A tyrosine set in a helix is the only aromatic residue in a patch of otherwise smaller side chains on the target, a DUF3168 domain-containing protein. The binder is a nanobody, edited one residue at a time, and each trial is compared with the working design, the best one so far. All structures and binding effects here are model predictions, and experiments might show something different.

Target sequence: MDAERACVDYLNACCVGAPAYYDVPDPRPSTLVVVERTGGGAGEGPTSRPVLDIQCWAGSRRDAALLAQSVGDALADMPGAVENVAHASVASTFRDRDLESGSPRYHLVCELYANE

Starting nanobody, which the model cannot place on the target with confidence: QVQLVESGGGLVQAGDSLRLSCAASGRTDSINAVAWFRQAPGKEREFVAAIHWIFETPYYADSVRGRFTISKDNAKNTVNLRMNSLKSEDTAIYYCAARGYRRRFGVKEEEGYNYWGQGTQVTVSS

A model of the two together, with the target as the first chain:
Amino acid sequence: MDAERACVDYLNACCVGAPAYYDVPDPRPSTLVVVERTGGGAGEGPTSRPVLDIQCWAGSRRDAALLAQSVGDALADMPGAVENVAHASVASTFRDRDLESGSPRYHLVCELYANE
Amino acid sequence: QVQLVESGGGLVQAGDSLRLSCAASGRTDSINAVAWFRQAPGKEREFVAAIHWIFETPYYADSVRGRFTISKDNAKNTVNLRMNSLKSEDTAIYYCAARGYRRRFGVKEEEGYNYWGQGTQVTVSS
Repeated sequence: MDAERACVDYLNACCVGAPAYYDVPDPRPSTLVVVERTGGGAGEGPTSRPVLDIQCWAGSRRDAALLAQSVGDALADMPGAVENVAHASVASTFRDRDLESGSPRYHLVCELYANE
Repeated sequence: QVQLVESGGGLVQAGDSLRLSCAASGRTDSINAVAWFRQAPGKEREFVAAIHWIFETPYYADSVRGRFTISKDNAKNTVNLRMNSLKSEDTAIYYCAARGYRRRFGVKEEEGYNYWGQGTQVTVSS
């Protein structure tokens, strides 16, 4: 399973508040979700355990936090909505600013358990 | 509970523009998205466009992308659908609908919408 694509497609169907991408478009929208795989190999045995960094960008800290809450709520429903995802959980949440633009963003570190 | 009232339908000629409005009242703080659906005679109801209630992100059916624009007037809690370059295929009853949060259905699926207006007729003549 291509975990990044599956997550992007799912989030875009959910009306979370902003479009989700696995490649950041140029020019970048001010409000967007970026999904990057940061861990979890092909897996051992019949399952894979991808780890995704899901970045919620907005024009203010408050809007980024609201977007992150919406995305987190959608991720909780992913096992019931996406075939081959047996489990999804947000392992951690943290906030930073993009150094180049200064734009606030929240990160959701999401662990998936995907079946073949 | 949320109440939705559509207005702006009517008879127009192909190539014309028309603006539909949907006024929302009641518990509007519970709304995730507002959408327009349409049903042509003898056809299933189909998704047209939706807008996220807070972020105002638009979503469009492929058949209307580039011709229709959905927007929200926050002062009036009103969602507008501007329909340009109308075609005879756009003839339908247009329904405004609202959905709440934490729904398993996608934004384009009518099953995810809890509240529905009465509909407004749009007729596009050649």

Residues are numbered sequentially along each chain, without an antibody numbering scheme.

Trial 1. What happens on changing the binder's arginine 102 to lysine, in the CDR3 loop?

Result: The predicted effect is neutral, and the starting sequence remains the working design. The edit keeps the positive charge while replacing a guanidinium group with an amine. Neither version has a reliable pose, so no contacts can be compared.

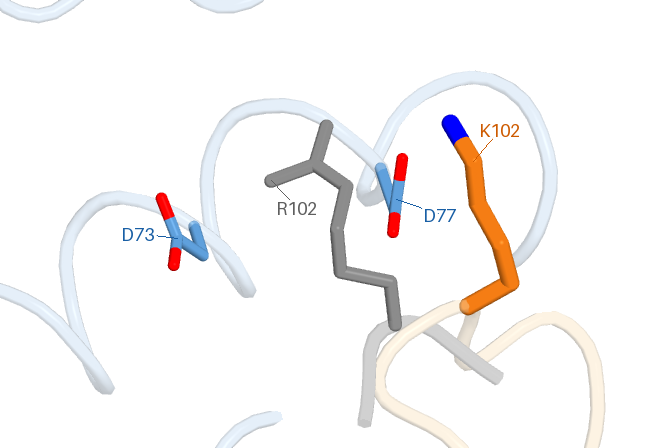
Arginine 102 to lysine near target Asp73 and Asp77, with the old side chain in gray, the new one in orange and target residues in blue. Here and below, any dashes link polar atoms that lie close in one sampled model; the discussion ignores those that don't recur across predictions.

Trial 2. How does the binder fare with tyrosine 59 to glutamine, in CDR2?

Result: Predicted binding is essentially unchanged, and Tyr59 stays. A flexible amide replaces the aromatic ring, but the placement on the target is as uncertain as before.

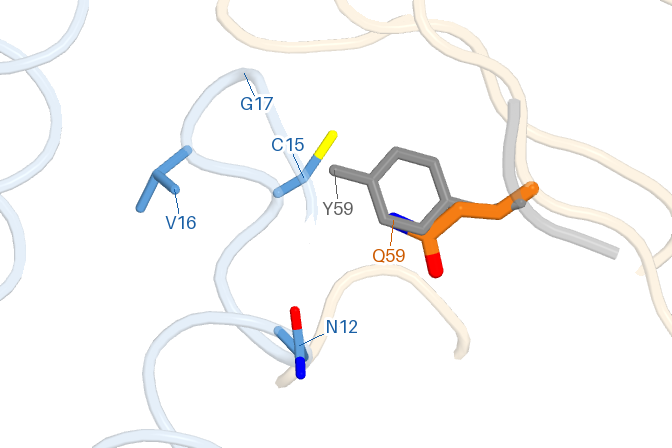
Tyrosine 59 to glutamine, with target Asn12, Cys15, Val16 and Gly17.

Trial 3. What about tyrosine 59 to tryptophan?

Result: The predicted effect is negative. Tryptophan keeps aromatic character in a larger ring system, but with no dependable pose there is no way to tell whether bulk is the problem.

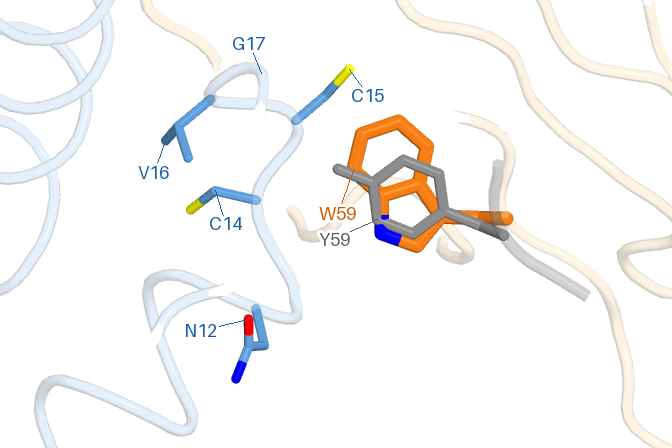
Tyrosine 59 to tryptophan, with target Asn12 and Cys14 through Gly17.

Trial 4. And tyrosine 59 to leucine?

Result: This too has a negative predicted effect. Leucine is hydrophobic but has neither ring nor hydroxyl. The binding position is still unresolved, so contacts offer no explanation.

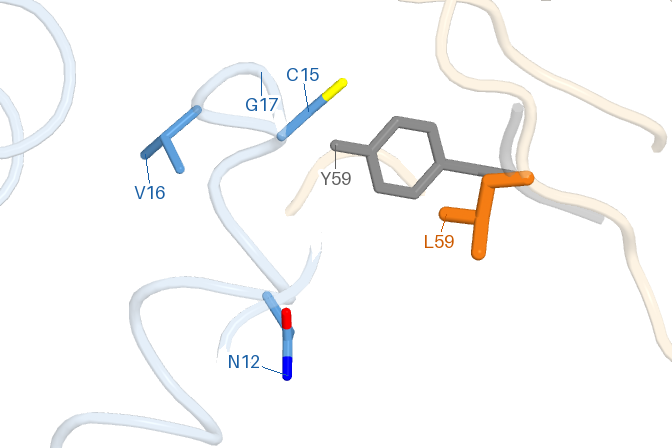
Tyrosine 59 to leucine, with target Asn12, Cys15, Val16 and Gly17.

Trial 5. Elsewhere in CDR2, what does phenylalanine 55 to isoleucine do?

Result: The model predicts a negative effect, and Phe55 stays. A flat ring gives way to a smaller, branched side chain. That could cost packing surface, although neither pose is firm enough to show it.

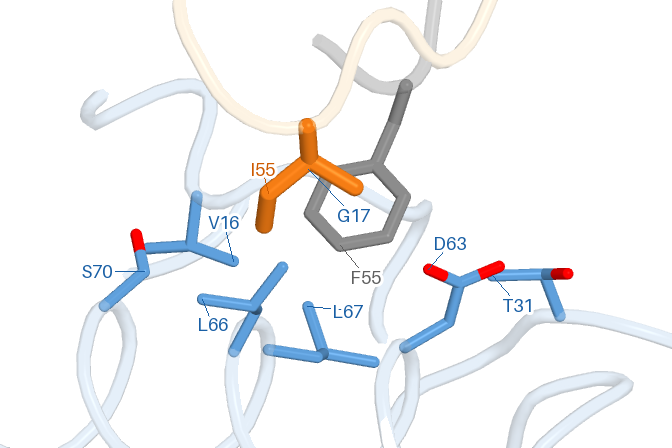
Phenylalanine 55 to isoleucine, with target residues including Gly17, Thr31, Asp63, Leu66 and Leu67.

Trial 6. What follows from changing the binder's tyrosine 59 to glutamate?

Result: The effect on predicted binding is negative. Glutamate is the charged counterpart of the tolerated glutamine, so charge may be to blame, but no trustworthy contacts confirm this.

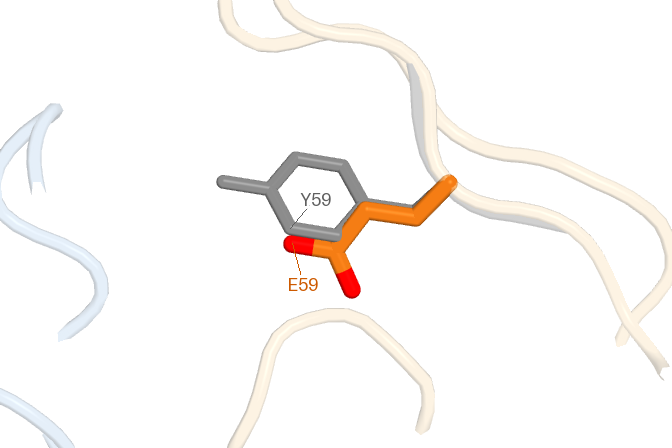
Tyrosine 59 to glutamate, with the old binder laid onto the new pose and no target residue near enough to draw.

Trial 7. How does tyrosine 59 to asparagine compare?

Result: Again the predicted effect is negative, and the pose remains unsettled. Asparagine carries glutamine's amide on a shorter arm, so an amide alone is apparently not enough to stand in for tyrosine.

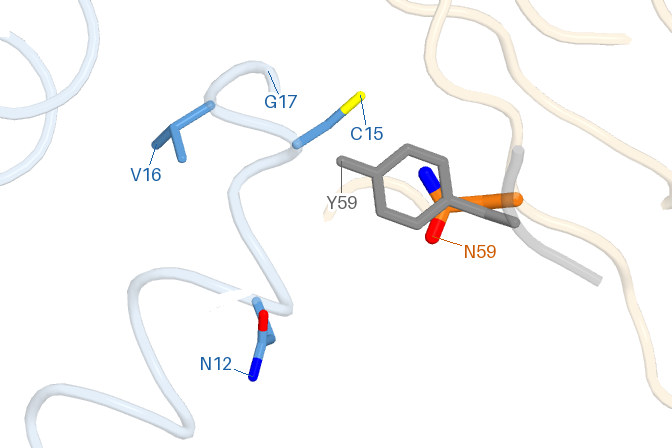
Tyrosine 59 to asparagine, with target Asn12, Cys15, Val16 and Gly17.

Trial 8. In CDR3, what comes of valine 107 to alanine?

Result: The edit is negative in its predicted effect. It trims away hydrophobic surface, though the uncertain placement hides what that surface might touch. The working design is still the starting sequence.

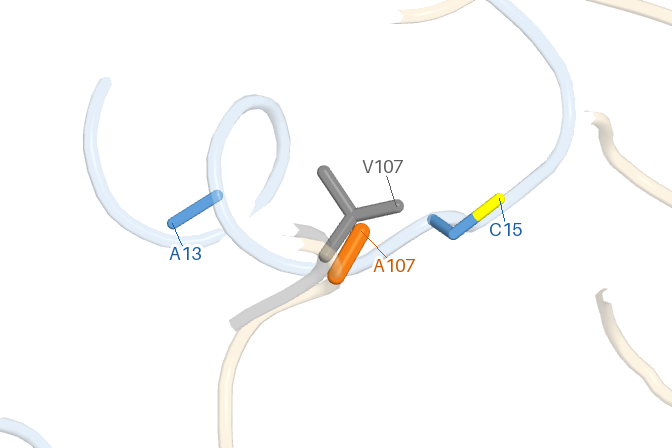
Valine 107 to alanine, with target Ala13 and Cys15.

Trial 9. In CDR2, what does isoleucine 54 to tyrosine do?

Result: The predicted effect is positive, and Tyr54 enters the working design. With isoleucine there was no reliable pose, and now there is one. The binder's Tyr54 lies against target Asp63 and Leu66 and forms hydrogen bonds with Arg62 and Asp63. Tyrosine plausibly suits this spot because it combines a ring that can cover a leucine with a hydroxyl that can engage charged neighbors.

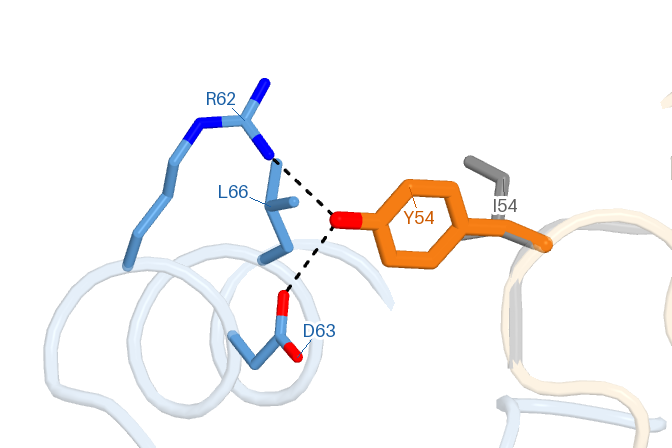
Isoleucine 54 to tyrosine, with target Arg62, Asp63 and Leu66.

Trial 10. With Tyr54 in place, what comes of valine 107 to alanine?

Result: The predicted effect is negative, so valine is kept. The binder's Val107 rests on target Cys15, and its backbone hydrogen-bonds to that of target Ala13. Alanine still touches Cys15 but loses the hydrogen bond. Since both residues have the same backbone groups, valine's branched side chain probably helps hold the loop in position. Elsewhere, binder His52 gains contact with target Val16, and binder Arg102 forms a salt bridge with target Asp73, but these do not make up the difference.

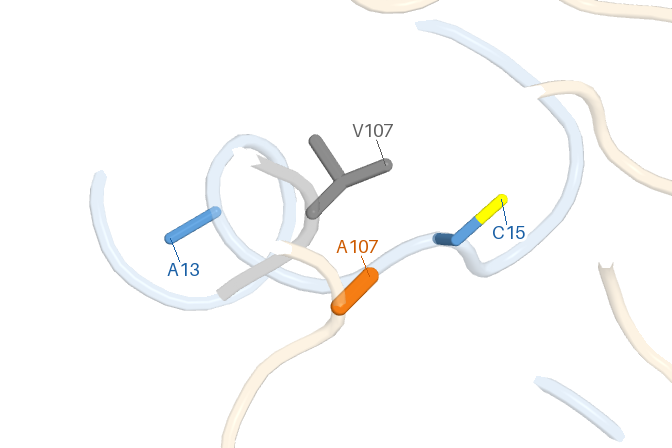
Valine 107 to alanine in the Tyr54 design, with target Ala13 and Cys15.

Trial 11. Next door in CDR3, what happens with glycine 106 to arginine?

Result: Here the model predicts a positive effect, and Arg106 is carried forward. Glycine only grazes target Ala13. Arginine reaches the target's helical tyrosine, Tyr10, packs against it and hydrogen-bonds to the backbone of target Ala81. Its long side chain and hydrogen-bond donors seem well matched to an aromatic ring with a backbone carbonyl nearby. Binder Thr57 also picks up packing against target Gly17, so the benefit may not be entirely local.

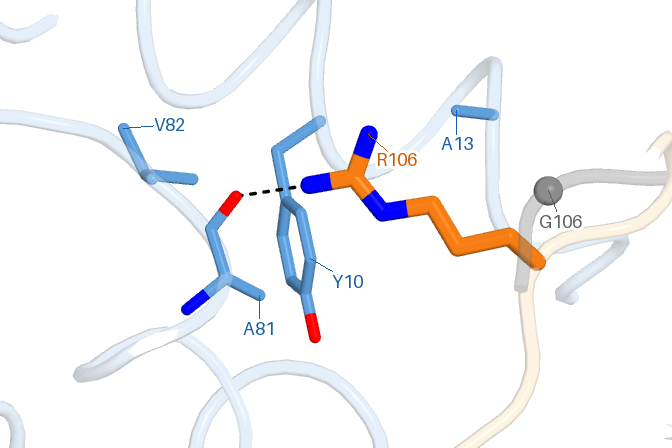
Glycine 106 to arginine, with target Tyr10, Ala13, Ala81 and Val82.

Trial 12. In CDR2, how does threonine 57 to aspartate fare?

Result: Its predicted effect is positive, and Asp57 joins Tyr54 and Arg106 in the working design. Threonine sits against target Gly17 and Ala18 and hydrogen-bonds to the Gly17 backbone. Aspartate keeps the packing but loses that bond, so its own contacts do not explain the gain. The new contacts are elsewhere: binder His52 packs against target Val16 and bonds to its backbone, while binder Arg99 bonds to the backbone of target Cys15. The edit may let the binder settle more closely along this target loop.

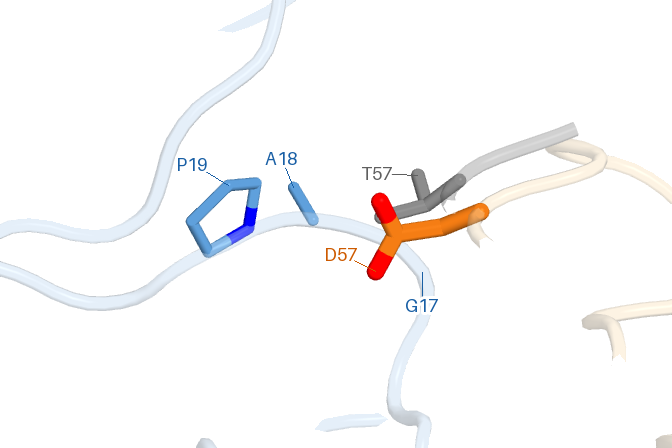
Threonine 57 to aspartate, with target Gly17, Ala18 and Pro19.

Trial 13. What is the consequence of phenylalanine 105 to valine, in CDR3?

Result: The predicted effect is strongly negative, and the edit is dropped. The binder's Phe105 nestles among target Cys14, Asp73, Ala74 and Asp77, all in helices. With valine, the model can no longer place the binder confidently. Valine is hydrophobic too, so the likely loss is the reach and breadth of the ring, which appears to anchor CDR3.

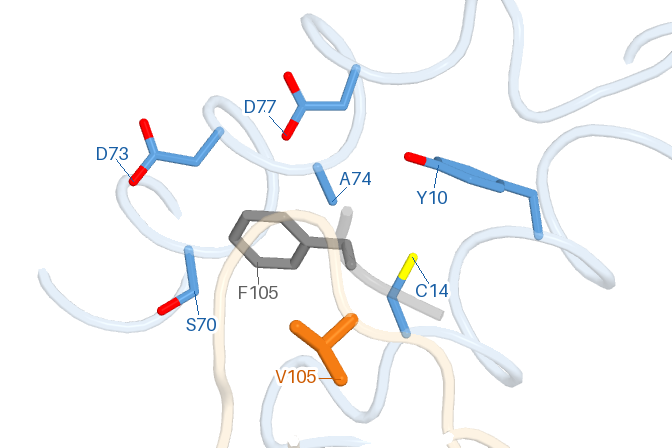
Phenylalanine 105 to valine, with target residues including Cys14, Asp73, Ala74 and Asp77.

Trial 14. What about the binder's tyrosine 54 to leucine?

Result: A large negative effect is predicted, and Tyr54 stays. In the working design, tyrosine packs on target Asp63 and Leu66 and hydrogen-bonds to Asp63. Leucine retains only the Leu66 contact, and binder Val107 also loses touch with target Cys14. Both isoleucine and leucine fare worse here than tyrosine, which suggests that an aliphatic side chain is insufficient, though ring and hydroxyl have not been tested separately.

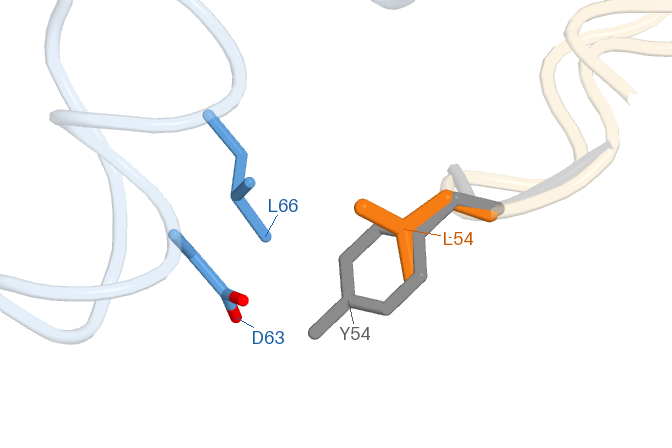
Tyrosine 54 to leucine, with target Asp63 and Leu66.

Trial 15. What happens on changing the binder's tyrosine 59 to serine?

Result: The effect on predicted binding is sharply negative, and Tyr59 is retained. Tyrosine only brushes target Asn12, yet with serine the reliable pose disappears. So slight a contact does not account for the loss. Tyr59 may help support the binder's own loops, but that is conjecture, and glutamine was tolerated in the starting design.

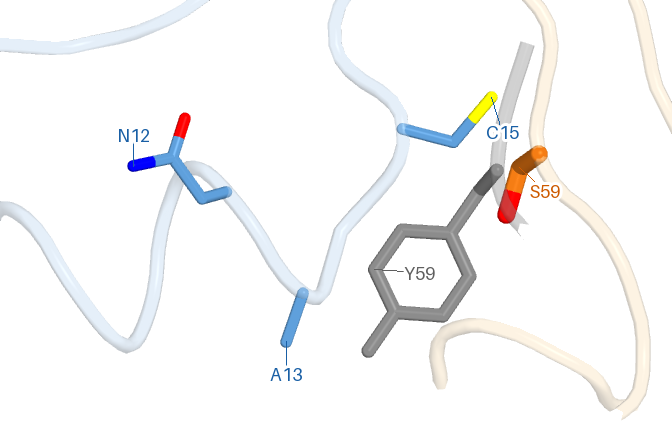
Tyrosine 59 to serine, with target Asn12, Ala13 and Cys15.

The best design overall carries isoleucine 54 to tyrosine, threonine 57 to aspartate and glycine 106 to arginine. Its predicted binding is far better than that of the start, and the modelled interface is moderately confident.

Final sequence: QVQLVESGGGLVQAGDSLRLSCAASGRTDSINAVAWFRQAPGKEREFVAAIHWYFEDPYYADSVRGRFTISKDNAKNTVNLRMNSLKSEDTAIYYCAARGYRRRFRVKEEEGYNYWGQGTQVTVSS

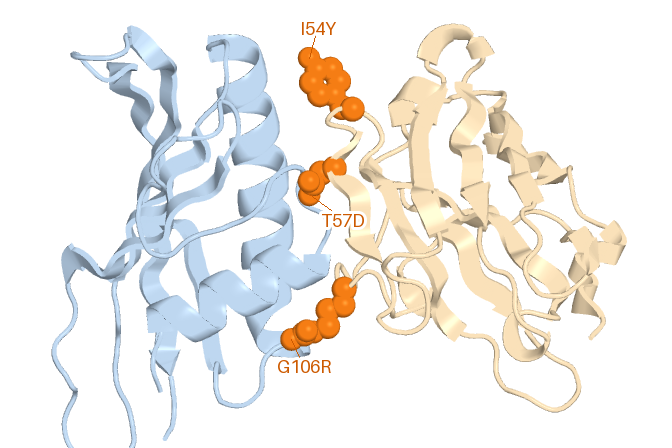
The final complex, with the target in pale blue, the binder in pale orange and the side chains that differ from the start as orange spheres.

The predictions favor a binder that holds the target's Cys15 to Ala18 loop and the helices around it, with aromatic residues in both CDR2 and CDR3. In CDR2, they favor tyrosine at 54, for packing on target Leu66 and hydrogen bonding to Asp63, and phenylalanine at 55, which in the final model meets target Gly17, Thr31, Asp63, Leu66 and Leu67. Aspartate is preferred to threonine at 57, beside target Gly17 and Ala18. In CDR3, they favor a phenylalanine ring at 105 between target Cys14 and Ala74, a long arginine at 106 to reach Tyr10 and Ala81, and valine at 107 against Cys14 and Cys15.

The target's backbone is also part of the modelled site. Binder Val107 bonds to it at Ala13, Arg99 at Cys14 and Cys15, and His52 at Val16, although no edit tests positions 52 and 99. The predictions argue against aliphatic replacements for the rings at 54, 55 and 105, and against shrinking 107 to alanine. They also favor keeping Tyr59, which none of the tested replacements improves on despite its slight contact with the target.